How do you grip a protein surface where charged side chains lie right beside aromatic and aliphatic ones? Covering the greasy parts can pay off, but covering a charge strips away its water, and something has to make up for that. Our binder is a nanobody, and our target is a DUF4440 domain-containing protein from Psychromicrobium lacuslunae.

Here is the target: MSAVVERFLSAFVSGTEAAQRAELLREVLLPEAIIVRTCGQQPAIYSVEEFIAPRIELLSSGRFENFREWLVSSQIEVFGDIAQAWCRYSKSWTEAGEEHLEHGMKTVHLIRTGDEWRISAMAWDDERSGLKIPDFQPRDPAIA

And here is the starting nanobody: EVQLVESGGGLVQAGGSLRLSCVASGIDLDSEGNAWYRQPPGNERDWVATIVKKIIDYADSVKGRFTVSRDNAKNTLYLQMNSLEPEDTATYYCWDNSKVIWGQGTLVTVSS

Predicted complex (target, then binder):
Amino acid sequence: MSAVVERFLSAFVSGTEAAQRAELLREVLLPEAIIVRTCGQQPAIYSVEEFIAPRIELLSSGRFENFREWLVSSQIEVFGDIAQAWCRYSKSWTEAGEEHLEHGMKTVHLIRTGDEWRISAMAWDDERSGLKIPDFQPRDPAIA
Amino acid sequence: EVQLVESGGGLVQAGGSLRLSCVASGIDLDSEGNAWYRQPPGNERDWVATIVKKIIDYADSVKGRFTVSRDNAKNTLYLQMNSLEPEDTATYYCWDNSKVIWGQGTLVTVSS
């Protein structure tokens, strides 16, 4: 389950490979998936291709260097062929000679089709003034 | 082909130290994002640390105790683990963004 989210996040890289890496997004997203960005503004709602195309353009533009995203933690709930993941993620890049490291949350809905899990919906918001990621305690097998 | 091989795990008492190594072949660690993750027994895999060029970030639970570093000449990623606690018991995995691959893992057991 987390592997699907990890593959999703690994697709966002800057440079000439941005378009090629975006194919990972088409692998993990259902074609009819809905993606929503809030990030302190009016919700922007995307279809899959509406989500992908502007990100390829931005990431291949030369504005960002060494852009990467990765999964920090996830809490996953599964019932039969449906799942949801509550995810903390991070991203980093260099822009105009300055290094950036930012954190956010994603809510992810997943459906199992055949033997594979794919994303049917997701939304995300990022840390900003007045909005901090909730504390996350790692699972500890010594604490029941 | 492309592979990541972790080593350096073992049994250690609380308060002890271990140094994990991840040797890469078929990829260049210096040009891509690399990370350490860990999977505690019976739990989901947790992020430990990421290095992307000069940017290094750590999980809150390991800050100040763990240090990630990279030796480009040896194509090796390291995790220095100090002040180990029983909660650090896990299989530790090396990860590479460019190939989206994991190593086979190295088990660290911290006894009280």

Residues are numbered sequentially along each chain, not by an antibody scheme. Every structure and every change in binding is a computed prediction, with nothing measured.

At the outset, the nanobody's framework lies against a target strand, with Tyr37 hydrogen-bonded to the backbone of target Leu71 and Trp47 against target Trp70 and Val72. CDR1 forms a salt bridge from Glu32 to target Arg68, CDR2 stretches across target Asn66, Trp70 and Glu99, and CDR3 reaches target Arg21. We compare each candidate with the best design so far, the parent sequence, and the mutations are always in the binder.

We begin with G33Y in CDR1 and T50V and V52A in CDR2, and the predicted advantage goes to the parent sequence. Valine cannot make Thr50's hydrogen bond to target Trp70, alanine offers target Arg68 less surface than Val52, and tyrosine adds bulk nearby. Any of these could matter, but the candidate has no reliable pose to inspect.

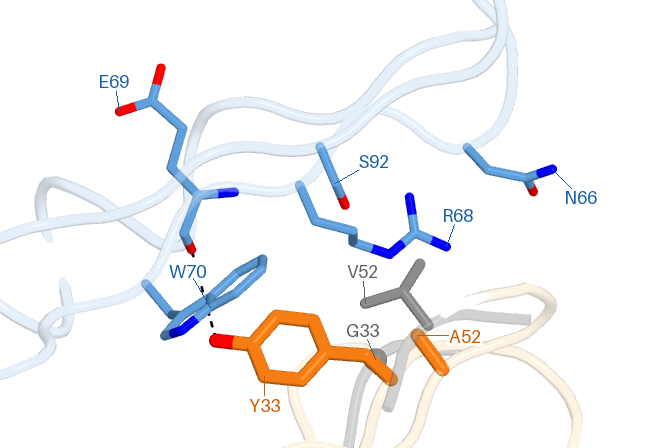
G33Y and V52A near target Arg68 and Trp70, with old side chains gray, new ones orange and target residues blue. Throughout, dashed lines are the polar contacts of just the one model drawn; the discussion ignores those that don't recur across predictions.

For K53R with I55R, in CDR2, the computed call is far worse. Lys53 rests on target Asn66, and Ile55 on target Ser92 and Glu99. An arginine near that glutamate sounds attractive, yet no convincing complex emerges.

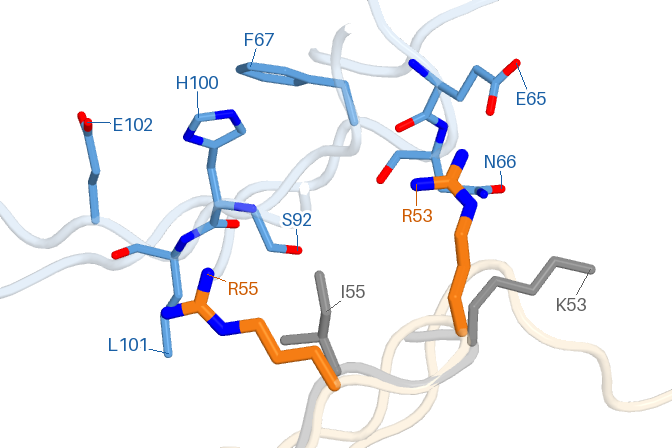
K53R and I55R laid onto the earlier pose, near target Asn66, Ser92 and Leu101.

D57A, also in CDR2, seems to enhance predicted affinity. Both aspartate and alanine touch target Leu101, so the likely benefit is removing a carboxylate from beside a hydrophobic side chain. We carry Ala57 forward.

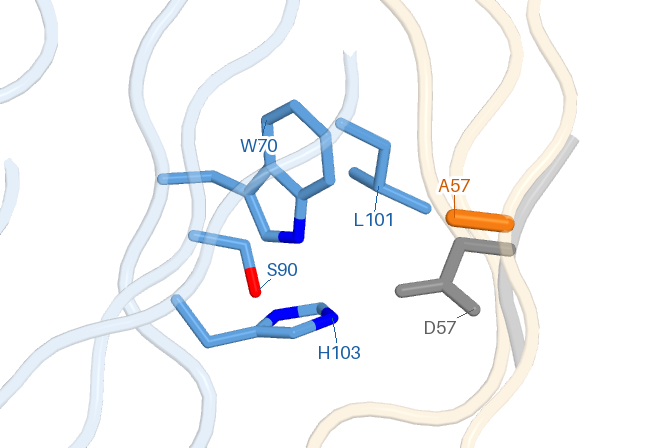
D57A beside target Leu101 and Trp70.

With K54T and I55V, the modelled binder holds the target less firmly. Thr54 gains a hydrogen bond to target Glu99, which Lys54 only grazes. But the pose shifts, and Val55 sits against target Glu99 and Leu101, giving up Ile55's contacts with Ser92 and Trp93.

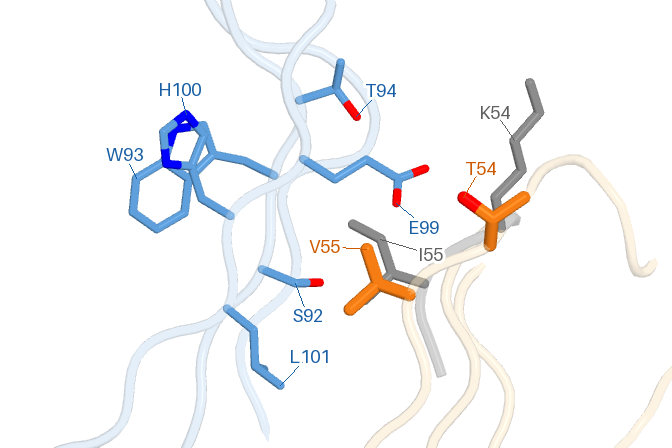
K54T and I55V near target Ser92, Trp93, Glu99 and Leu101.

Predicted binding by the N97D, S98T candidate, altered in CDR3, trails the parent sequence by a wide margin. Asn97 hydrogen-bonds to target Arg21 and leans on target Arg68, while Ser98 only brushes Arg21. An acid might seem welcome between arginines, but with no trustworthy pose, the loss goes unexplained.

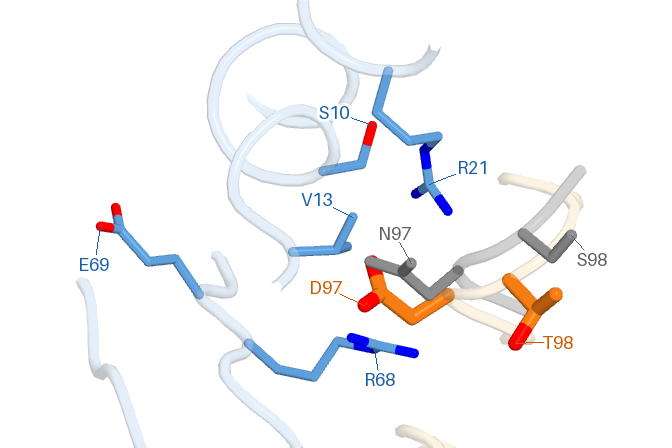
N97D and S98T near target Arg21, Arg68 and Glu69.

The G33Q, V52Q candidate is expected to bind more weakly than the parent sequence. Gln33 reaches target Arg68, but Gln52 lies against target Asn66 instead of Arg68, and binder Lys53 loses its own contact with Asn66. The glutamines may simply rearrange contacts while bringing in polar groups that are costly to cover.

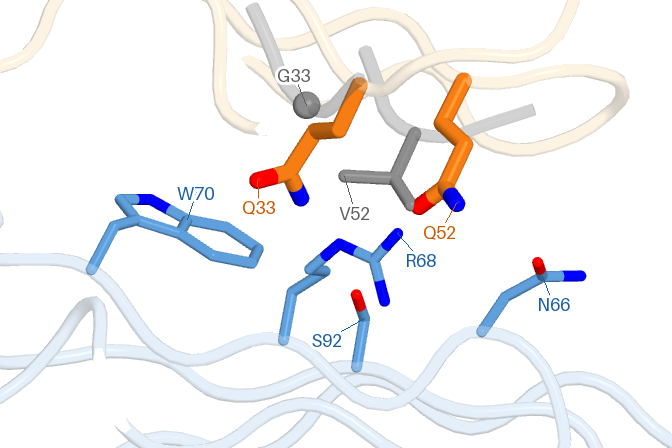
G33Q and V52Q near target Asn66, Arg68 and Trp70.

Set K54Y with I55G against the parent sequence, and the prediction heavily favors the parent. No dependable pose appears. Glycine removes the side chain that meets target Ser92, Trp93 and Glu99 and may loosen CDR2, though the tyrosine could also be responsible.

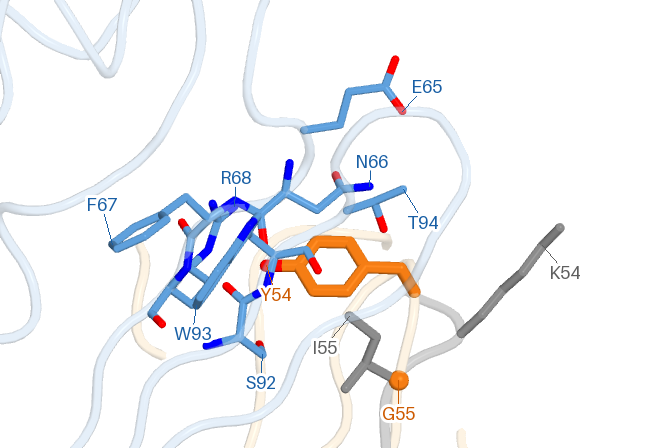
K54Y and I55G laid onto the earlier pose, near target Asn66, Ser92 and Trp93.

For N97D with S98F, the computed call is far worse, again without a credible pose. Both Asp97 candidates fare badly with quite different neighbors. That casts suspicion on replacing Asn97's neutral amide with a charge, although N97D is never tested alone.

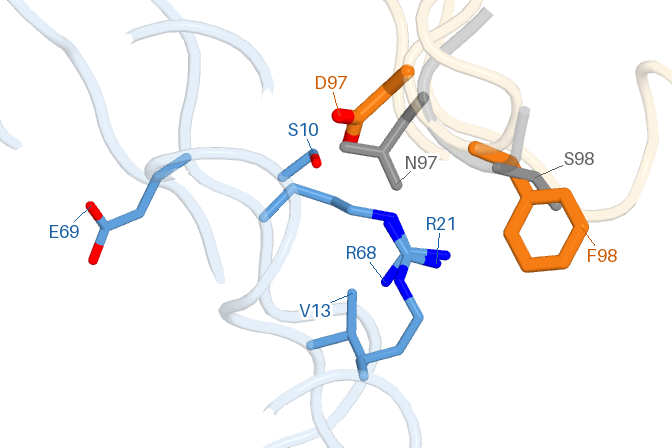
N97D and S98F near target Ser10, Arg21 and Arg68.

K53N, I55L and S98G together seem to diminish predicted affinity. Asn53 still touches target Asn66, and Gly98 stays at the fringe of target Arg21. The visible change is that Leu55 keeps target Ser92 but loses Trp93 and Glu99, suggesting that side-chain shape matters here.

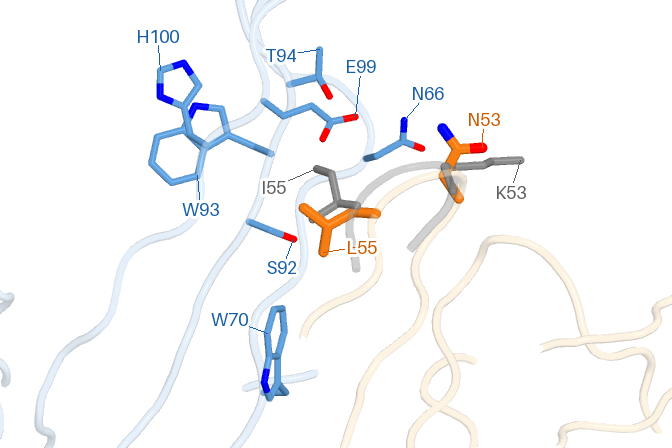
K53N and I55L near target Asn66, Ser92, Trp93 and Glu99.

With S31G in CDR1 and N97L and S98D in CDR3, the modelled binder holds the target much more firmly. Gly31 makes a backbone hydrogen bond to target Arg68, which Ser31 hardly reaches. Leu97 gives up the side-chain hydrogen bond to target Arg21, keeps the backbone one, and extends to target Trp70. Asp98 forms salt bridges with both arginines and a backbone hydrogen bond to Arg21. That charge pairing is an appealing explanation, but we cannot divide the credit. All three mutations enter the parent sequence.

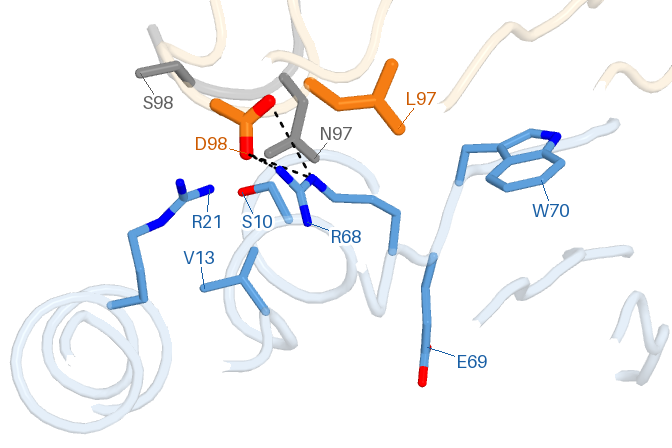
N97L and S98D among target Arg21, Arg68 and Trp70.

Predicted binding by the E32D, L97W candidate falls far short of the parent sequence. Asp32 pairs with target Arg68, where Glu32 by now has no stable contact, and Trp97 reaches target Ser10 and the Glu69 backbone but leaves Trp70. Meanwhile, binder Asp98 loses its bridge to Arg68 and ends up near target Glu17. That like-charge encounter may help outweigh the gains.

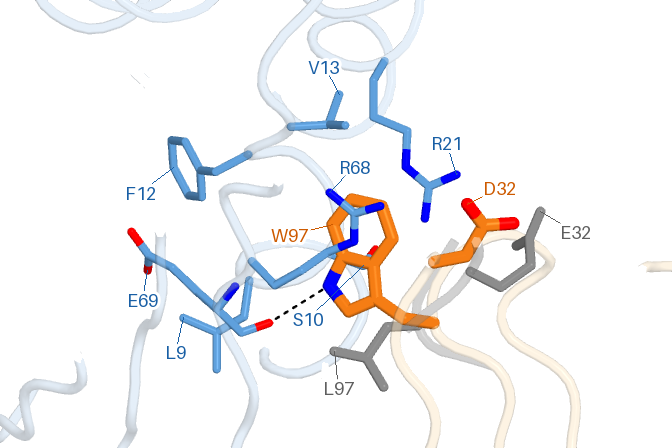
E32D and L97W near target Ser10, Arg21, Arg68 and Glu69.

G33F on its own is predicted to bind more weakly than the parent sequence. The ring lies against target Arg68 and Trp70, and new framework salt bridges appear. However, binder Thr50 loses its hydrogen bond to Trp70, Val52 loses Arg68, and Ile55 loses target Trp93. In this setting, the ring seems to come at CDR2's expense.

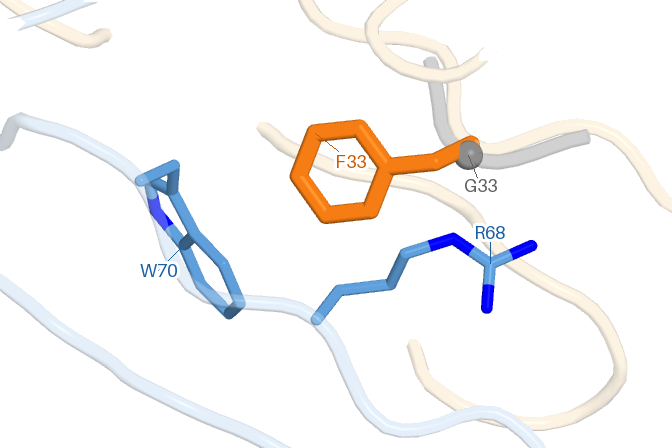
G33F against target Arg68 and Trp70.

Compare I55Y with the parent sequence, and the parent has a large predicted advantage. Tyr55 hydrogen-bonds to target Glu99 and touches target Trp70 and Leu101, but the pose moves. Binder Tyr37 loses its bond to the target Leu71 backbone, and binder Trp47 loses both Trp70 and its backbone pairing with target Val72. The larger ring apparently fits only by dislodging the framework.

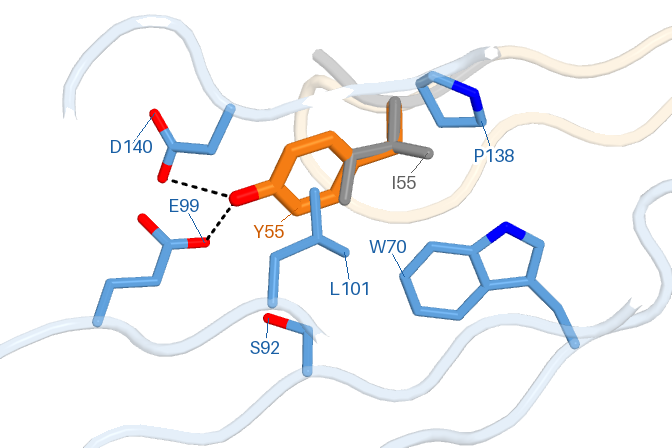
I55Y with the old binder laid onto the new pose, near target Trp70, Glu99 and Leu101.

For V52I in CDR2 with V100I in CDR3, the computed call is better. Ile52 keeps target Arg68 and exchanges Asn66 for Trp70. Ile100 settles against target Ser10 and Leu24, where valine only skims the helices. Each extra methylene plausibly fills a little space, and we keep both mutations.

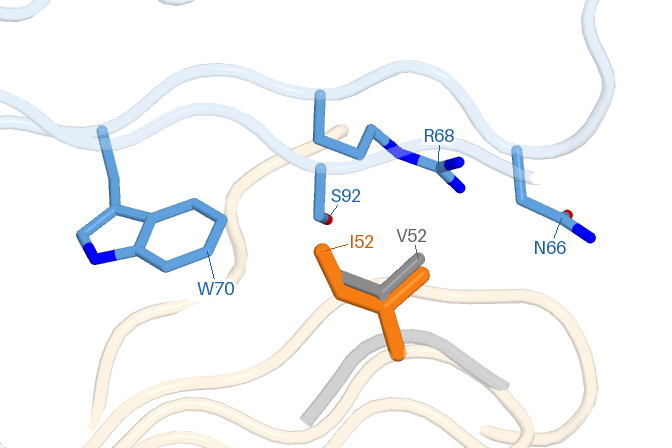
V52I near target Asn66, Arg68 and Trp70.

G31T, I52D and D98E together seem to diminish predicted affinity sharply. Asp52 and Glu98 both form salt bridges with target Arg68, but Thr31 lacks Gly31's backbone bond to it, and position 52 no longer covers target Trp70. Crowding acids around this arginine probably cannot repay those losses.

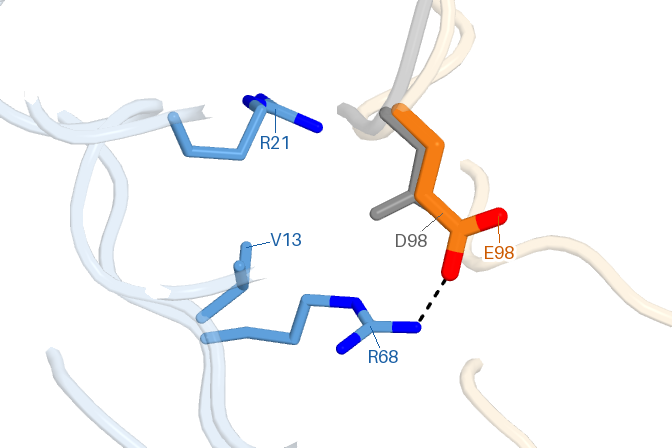
D98E near target Arg21 and Arg68.

With G33F and L97Q, the modelled binder holds the target more firmly, and both are retained. Phe33 again covers target Arg68 and Trp70. Gln97 leaves Trp70, keeps the backbone bond to target Arg21, touches target Ser10, and hydrogen-bonds to Arg68 and the target Glu69 backbone. Binder Gly31 and Thr50 lose their hydrogen bonds, and Ile55 loses target Trp93. Why does the ring fare differently now? Perhaps glutamine leaves Trp70 to it while satisfying polar groups nearby, though Ile52 and Ile100 have also arrived since G33F was tried alone.

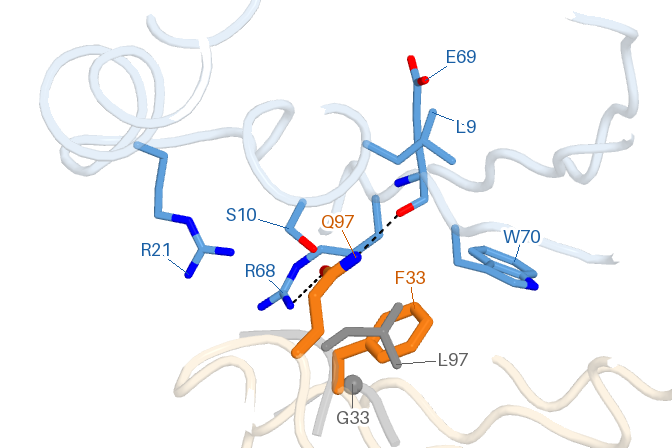
G33F and L97Q near target Ser10, Arg68, Glu69 and Trp70.

This is our best design overall, predicted to bind far better than the start, with a confidently modelled interface. It carries S31G, G33F, V52I, D57A, N97Q, S98D and V100I.

Its sequence is: EVQLVESGGGLVQAGGSLRLSCVASGIDLDGEFNAWYRQPPGNERDWVATIIKKIIAYADSVKGRFTVSRDNAKNTLYLQMNSLEPEDTATYYCWDQDKIIWGQGTLVTVSS

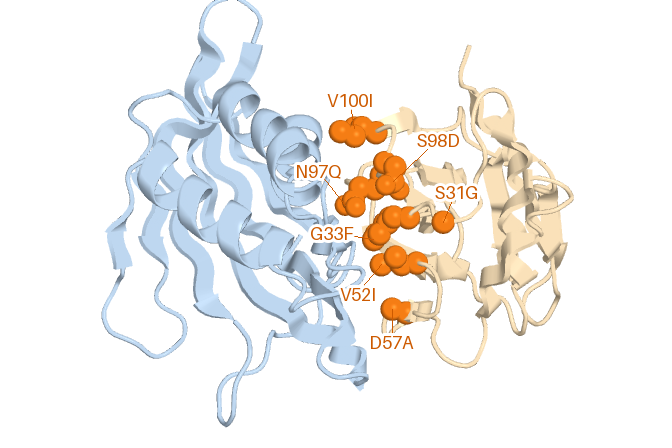
The final complex, with the target pale blue, the binder pale orange and side chains that differ from the start as orange spheres.

So what does this target want? The predictions favor a binder organized around target Arg68 and Trp70, with Phe33 and Ile52 covering both, Gln97 supplying neutral hydrogen bonds, and Asp98 providing the counter-charge. The ring at 33 depends on its surroundings, since it loses when added alone to an earlier parent. The predictions also favor keeping binder Tyr37 and Trp47 against the target strand, with isoleucine at 55, alanine at 57 beside target Leu101, and isoleucine at 100 against target Leu24.

They disfavor tyrosine at 55, and every other replacement tried there also belongs to a losing candidate. Polar residues at 52, and aspartate or tryptophan at 97, look unpromising too, though these are only seen alongside other mutations. Above all, the predictions caution against adding a salt bridge or hydrogen bond at the cost of the packing and backbone contacts already in place.